Designing a minibinder against a DUF1508 domain-containing protein

The target is a DUF1508 domain-containing protein from Actinomadura.

Target sequence: MRFQRYRTSDGQISWRFLTANHRLVALSPQGFPDEEHAAAAIRVVQLNAASASMDFSSDRGGMWTWAMRLEQVVVAISAHPYGRRREADSAAGRFRLQAAEARLDPWVAGRGEQRPRRRPVVLDC

Starting minibinder sequence: QSYRRYRLSAKQYAKFLKLLARVLFREAERAKREGRDAGEAEEVARELLRALRDYRRYSDRLRRA

Structure prediction before any mutation:
Amino acid sequence: MRFQRYRTSDGQISWRFLTANHRLVALSPQGFPDEEHAAAAIRVVQLNAASASMDFSSDRGGMWTWAMRLEQVVVAISAHPYGRRREADSAAGRFRLQAAEARLDPWVAGRGEQRPRRRPVVLDC
Amino acid sequence: QSYRRYRLSAKQYAKFLKLLARVLFREAERAKREGRDAGEAEEVARELLRALRDYRRYSDRLRRA
Repeated sequence: MRFQRYRTSDGQISWRFLTANHRLVALSPQGFPDEEHAAAAIRVVQLNAASASMDFSSDRGGMWTWAMRLEQVVVAISAHPYGRRREADSAAGRFRLQAAEARLDPWVAGRGEQRPRRRPVVLDC
Repeated sequence: QSYRRYRLSAKQYAKFLKLLARVLFREAERAKREGRDAGEAEEVARELLRALRDYRRYSDRLRRA
């Protein structure tokens, strides 16, 4: 389990949370100006995951997502929807435990969307 | 299908950075009480406060440009 920073097509830095098999589990809720901002945001998640709140949302298609929140701010989101609320709940619980123990990969300049894109749709505010 | 990311305004992002720094300072205090090293949490919190200052200057320049 690891956090990995990468550059998105808009030039911002984002982070993703990957399993050992490179499966995408979680994403940053927004982009960051540089890799140092992203690293600090990851440390906040690592250090506070055990006490963070989890919010669950559904869409009109009955798909569920989770978001991890500290106080008033979302700090991580699910990378995938789930067909049932129970599945999203279980996935959020696993992420909470895994995030606390996961490492941050070294920053690699030029790392981008080298694999097929799995980024969620960015919601307009 | 309903992956949710959101974009923050400059003001919201500044609040986000302040919250992160506050959270890290609280973690540093917890680490000290538990006899763990607090230096990393404090250093990252200070980095966030520097980044907040720099982001505000950058954001101001973009508005004037």

All structures and effects on binding described here come from computation, and none has been measured.

1. The F16L mutant scores about level with the starting design. The mutation replaces an aromatic ring in the binder's first helix with a smaller aliphatic side chain. Neither sequence is placed reliably on the target, so there are no contacts to compare, and F16 is kept.

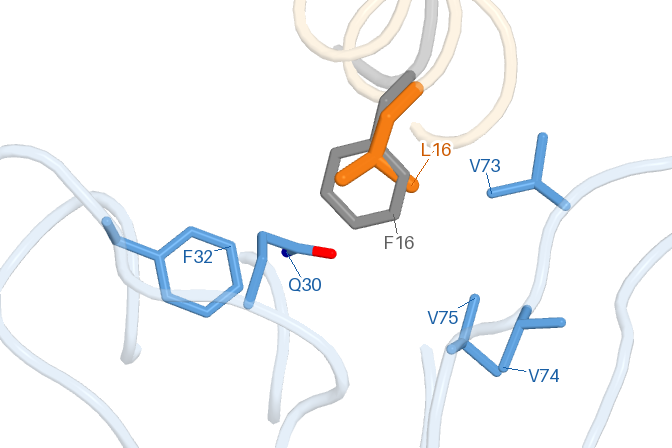
F16L beside target Q30, F32, V73, V74 and V75, with the old side chain in gray, the new one in orange and the target's residues in blue. Each close-up shows one of several predicted models, with close polar atoms joined by dashes; some don't hold up in repeat predictions, and the text doesn't count them.

2. V23N, also in the first helix, is expected to reduce affinity. The binding mode is uncertain both before and after, so contacts offer no explanation. Asparagine is polar and a poor helix former, and either property might count against it. V23 stays.

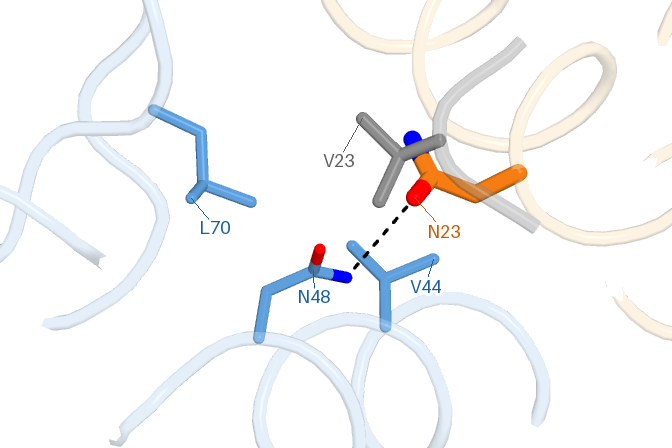
V23N with target V44, N48 and L70.

3. R5Q, in the binder's N-terminal loop, leaves predicted affinity essentially unchanged. It removes a positive charge while retaining a polar side chain, but the binder still has no dependable position on the target. The mutation is not adopted.

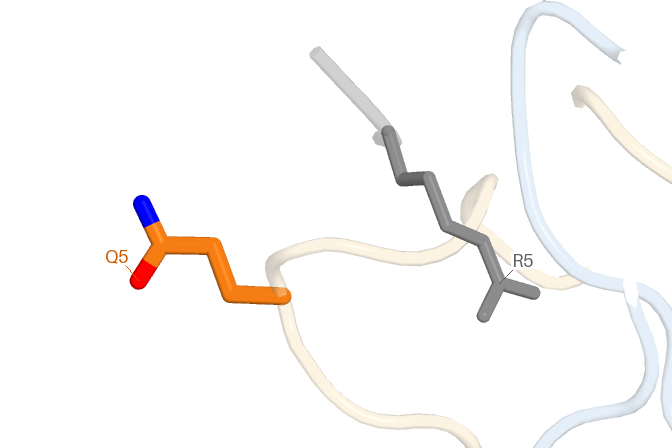
R5Q, with the old binder laid onto the new pose and no target residue near enough to draw.

4. Y55E, which exchanges an aromatic residue in the second helix for an acidic one, scores on a par with the starting design. With both complexes poorly defined, this says little about what the position would need in a settled interface. The starting sequence remains the best design so far.

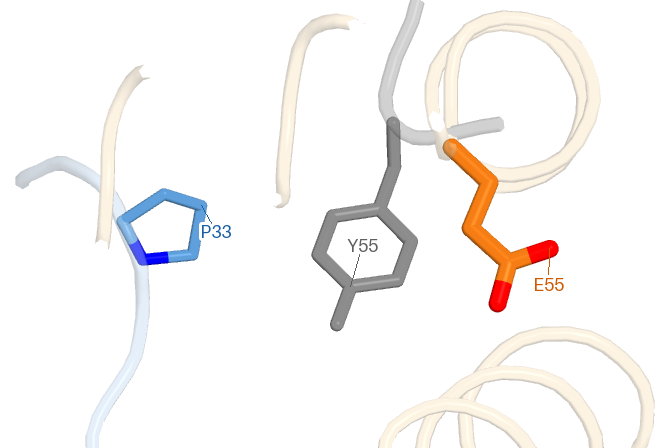
Y55E with target P33.

5. The Y6G mutant, altered in the N-terminal loop, scores above the starting design. A credible binding mode now appears, in which the backbone of binder G6 forms a hydrogen bond with the backbone of target P29. Since this bond needs no side chain, a plausible inference is that the tyrosine ring hindered the loop's approach. Y6G is carried forward as the best design so far.

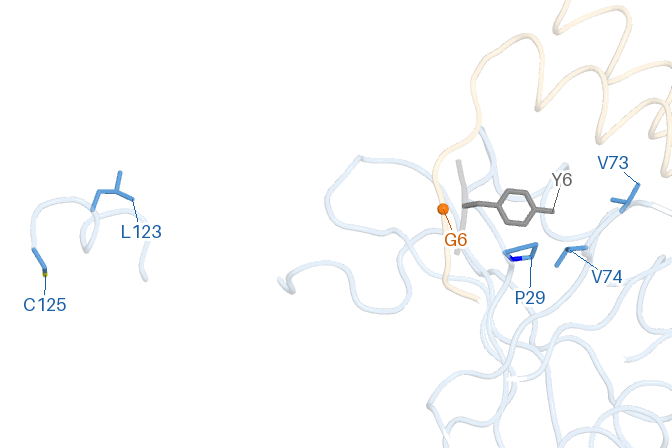
Y6G with target P29, V73, V74, L123 and C125.

6. L48E, in the second helix, is expected to reduce affinity sharply. In the best design so far, binder L48 rests against A40 on a target helix, whereas the mutant has no reliable placement at all. The methyl group of alanine suits a nonpolar partner and offers nothing to compensate a carboxylate for lost water, which may explain the result. L48 is retained.

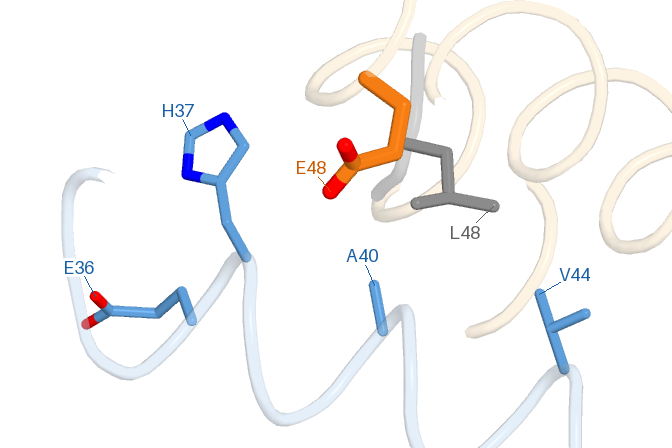
L48E with target E36, H37, A40 and V44.

7. The binder mutation V44L, in the same helix, scores below the best design so far. Leucine meets target A40 and R43 just as valine does, but nearby binder E40 loses both its packing and its salt bridge with target R43. The longer side chain may shift the helices enough to separate that charged pair, so valine stays.

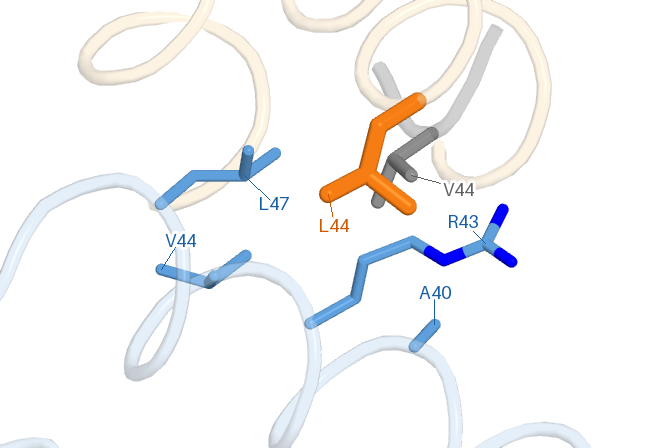
Binder V44L with target A40, R43, V44 and L47.

8. Y13D, in the first helix, scores far below the best design so far. Binder Y13 lies against target F32, P33 and H37 and also hydrogen-bonds to H37. With aspartate, the complex can no longer be modelled with confidence. A short, charged side chain probably cannot replace a ring that covers aromatic and proline surfaces while presenting a hydroxyl group. Y13 is kept.

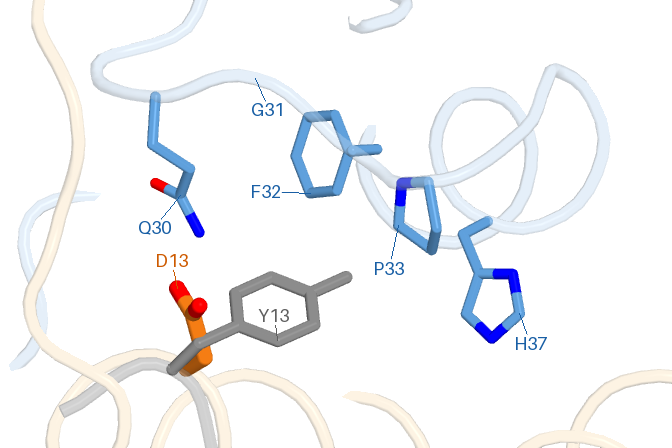
Y13D with target Q30, G31, F32, P33 and H37.

9. Q1E, at the binder's N-terminus, is expected to reduce affinity. Q1 makes a backbone hydrogen bond to S57 on a target strand, whereas E1 holds no lasting contact, and binder Y3 also loses its packing against target D55 and S57. That strand carries the acidic D55 and D59, so an added negative charge may push the end of the loop away. The mutation is discarded.

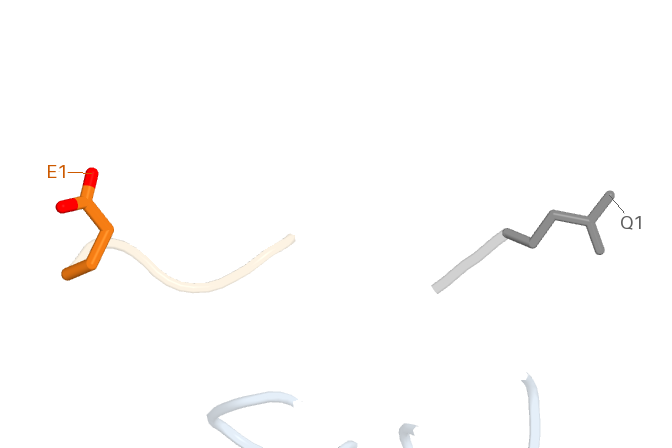
Q1E, with the old binder laid onto the new pose and no target residue within drawing range.

10. The binder mutation E47L, in the second helix, scores below the best design so far. The glutamate only grazes target A40, and the leucine only grazes target E36, so the added hydrophobic surface finds little to cover. Farther away, binder Q1 loses its backbone hydrogen bond to target S57, and binder Y3 loses its packing against target D55 and its backbone hydrogen bond to target T65. The local contacts do not explain these distant losses. E47 remains.

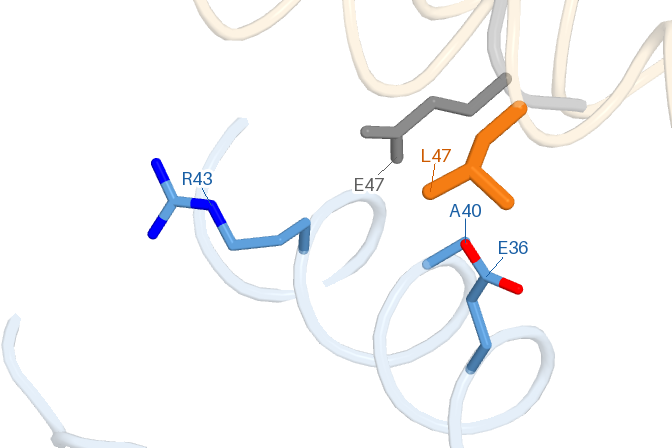
Binder E47L with target E36, A40 and R43.

11. Y13S is expected to reduce affinity greatly. Tyrosine's contacts with target F32, P33 and H37 again give way to an uncertain binding mode. Serine is neutral and retains a hydroxyl group, so the charge of aspartate is unlikely to be the whole reason for the earlier loss. Both mutants point to a need for the size and reach of the tyrosine, which is kept.

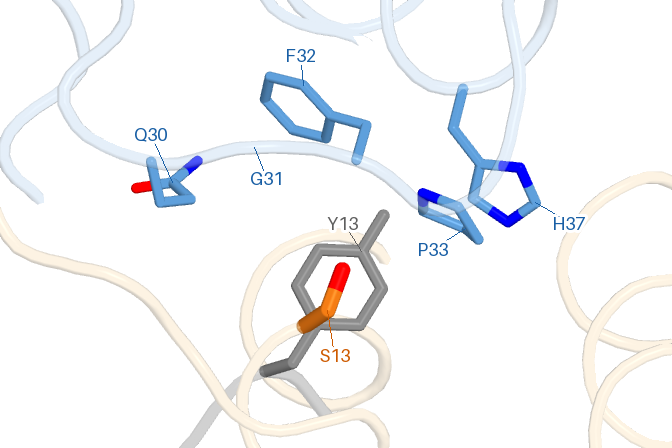
Y13S with target Q30, G31, F32, P33 and H37.

12. R4L, in the N-terminal loop, scores below the best design so far. Binder R4 makes only glancing contact with target P29, D59 and I77, yet the leucine mutant cannot be positioned reliably. Arginine may offer a loose attraction to D59 or help keep the loop solvated, although such faint contacts do not settle the matter. R4 stays.

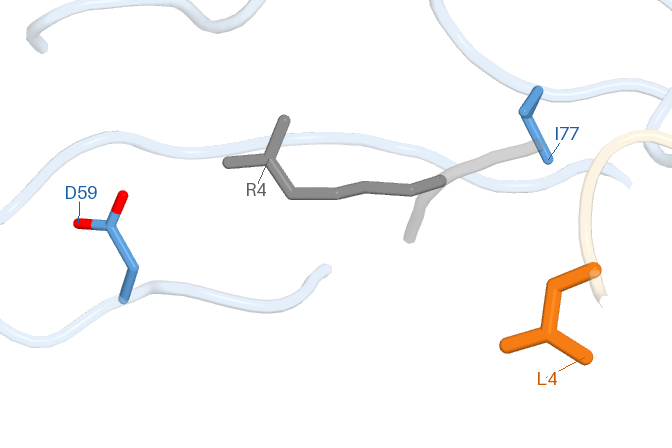
R4L with target D59 and I77, the mutant laid onto the earlier design's pose.

13. G6R is expected to enhance affinity markedly. Binder R6 makes the same backbone hydrogen bond with target P29 as glycine, and its side chain adds no clear contact. The differences lie in the second helix, where binder E47 gains a salt bridge with target R43 and binder Y55 settles against target P33. Meanwhile, binder E40 stops packing against target R43, and binder V44 leaves target A40. Position 6 evidently need not be small. Arginine may restrain the loop more than glycine while accommodating it better than a rigid tyrosine ring, but the local contacts do not account for so large a gain. This mutant becomes the best design so far.

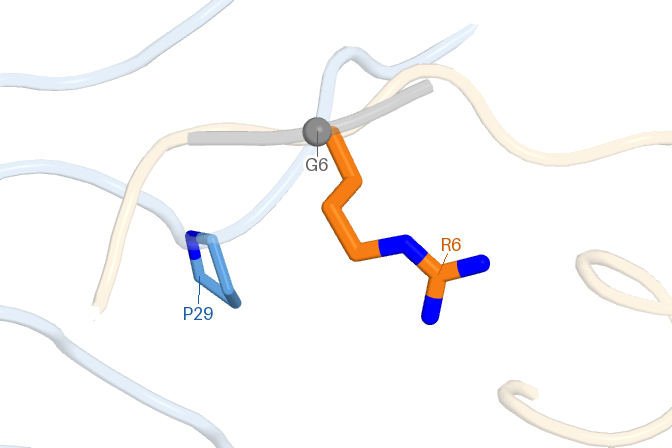
G6R with target P29.

14. The S2P mutant scores about the same as the best design so far. Binder S2 brushes target S57, D59 and T65, whereas proline sits more firmly against D59, and binder L48 gains closer packing with target A40. The loop appears to tolerate proline, but these contacts bring no net predicted benefit, and S2 is retained.

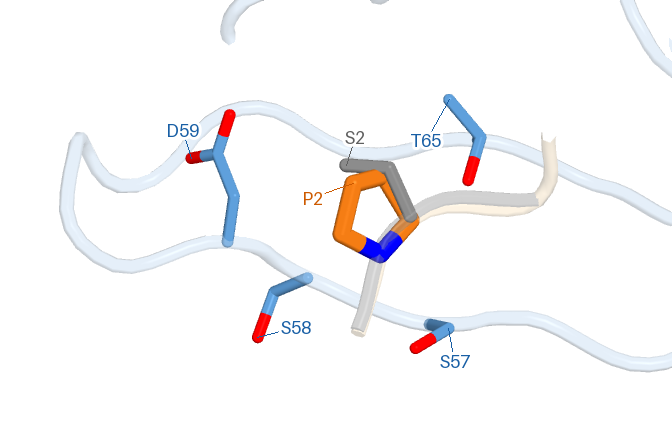
S2P with target S57, S58, D59 and T65.

15. L48A scores far below the best design so far. Binder L48 is at this stage only in light contact with target A40 and V44, yet shortening it leaves the binding mode undefined. Alanine is uncharged and favors helices, so this result and L48E together suggest that hydrophobic bulk is what matters. The leucine may support the binder's own fold as well as the interface, and it is kept.

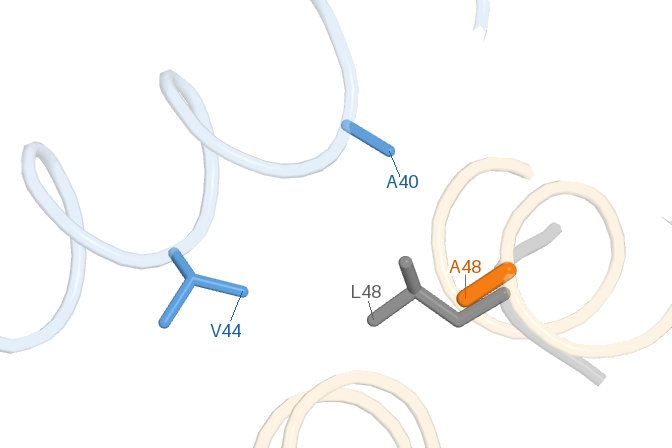
L48A with target A40 and V44.

16. A51L, in the second helix, is expected to enhance affinity. Alanine contacts target H37, while leucine reaches both H37 and E36, probably filling spare room along the target helix. The neighboring charges also rearrange: binder R50 gains a salt bridge with target E36, while binder E47 loses its bridge with target R43 and comes close to the like charge of E36. The new packing and pairing appear to outweigh those costs, and A51L is adopted.

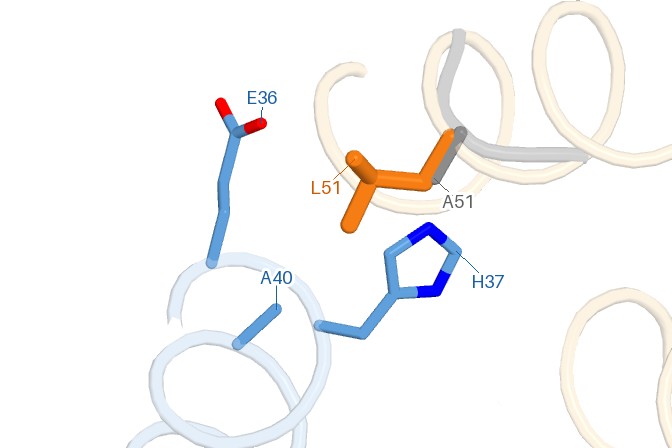
A51L with target E36, H37 and A40.

The best design overall carries Y6R, reached by way of glycine, and A51L. It scores far above the starting design, and its interface is predicted with confidence.

Final minibinder sequence: QSYRRRRLSAKQYAKFLKLLARVLFREAERAKREGRDAGEAEEVARELLRLLRDYRRYSDRLRRA

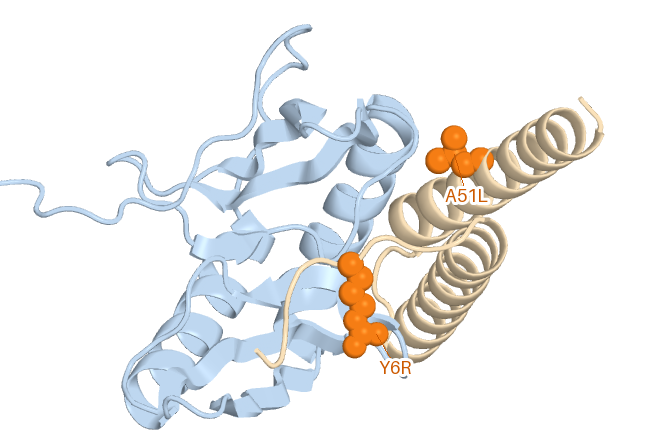
The whole final complex, with the target in pale blue, the binder in pale orange and the side chains that differ from the start as orange spheres.

The predictions favor a binder that engages this target with its N-terminal loop and both helices. In the loop, Y3 lies across target strand residues D55 to S57, T65 to A67 and I77, with a backbone hydrogen bond to T65. Position 6 bonds to target P29 through its backbone and does best with arginine among the residues tried. Binder R5 and R7 form salt bridges with target E113 and D10, respectively, and binder R5 and L8 both contact target Q30.

In the first helix, the predictions favor a large aromatic residue at position 13, where tyrosine covers target F32, P33 and H37. Binder F16, L19 and L20 gather around target V73, binder L20 and L24 meet target V44, binder V23 lies against target L70 and E71, and binder R26 pairs with target E71. In the second helix, they favor valine over leucine at position 44 and leucine at both 48 and 51. Binder E40 and R50 complement target R43 and E36, respectively, and binder Y55 rests on target P33. Many of these roles rest on the modelled structure alone, since positions 5, 16, 23 and 55 were varied only before a reliable complex emerged, and several others were never varied.

The predictions argue against small polar or acidic residues at binder position 13, a charged or shortened side chain at 48, glutamate at 1, asparagine at 23, a return to tyrosine at 6, and leucine in place of the charged residues at 4 and 47.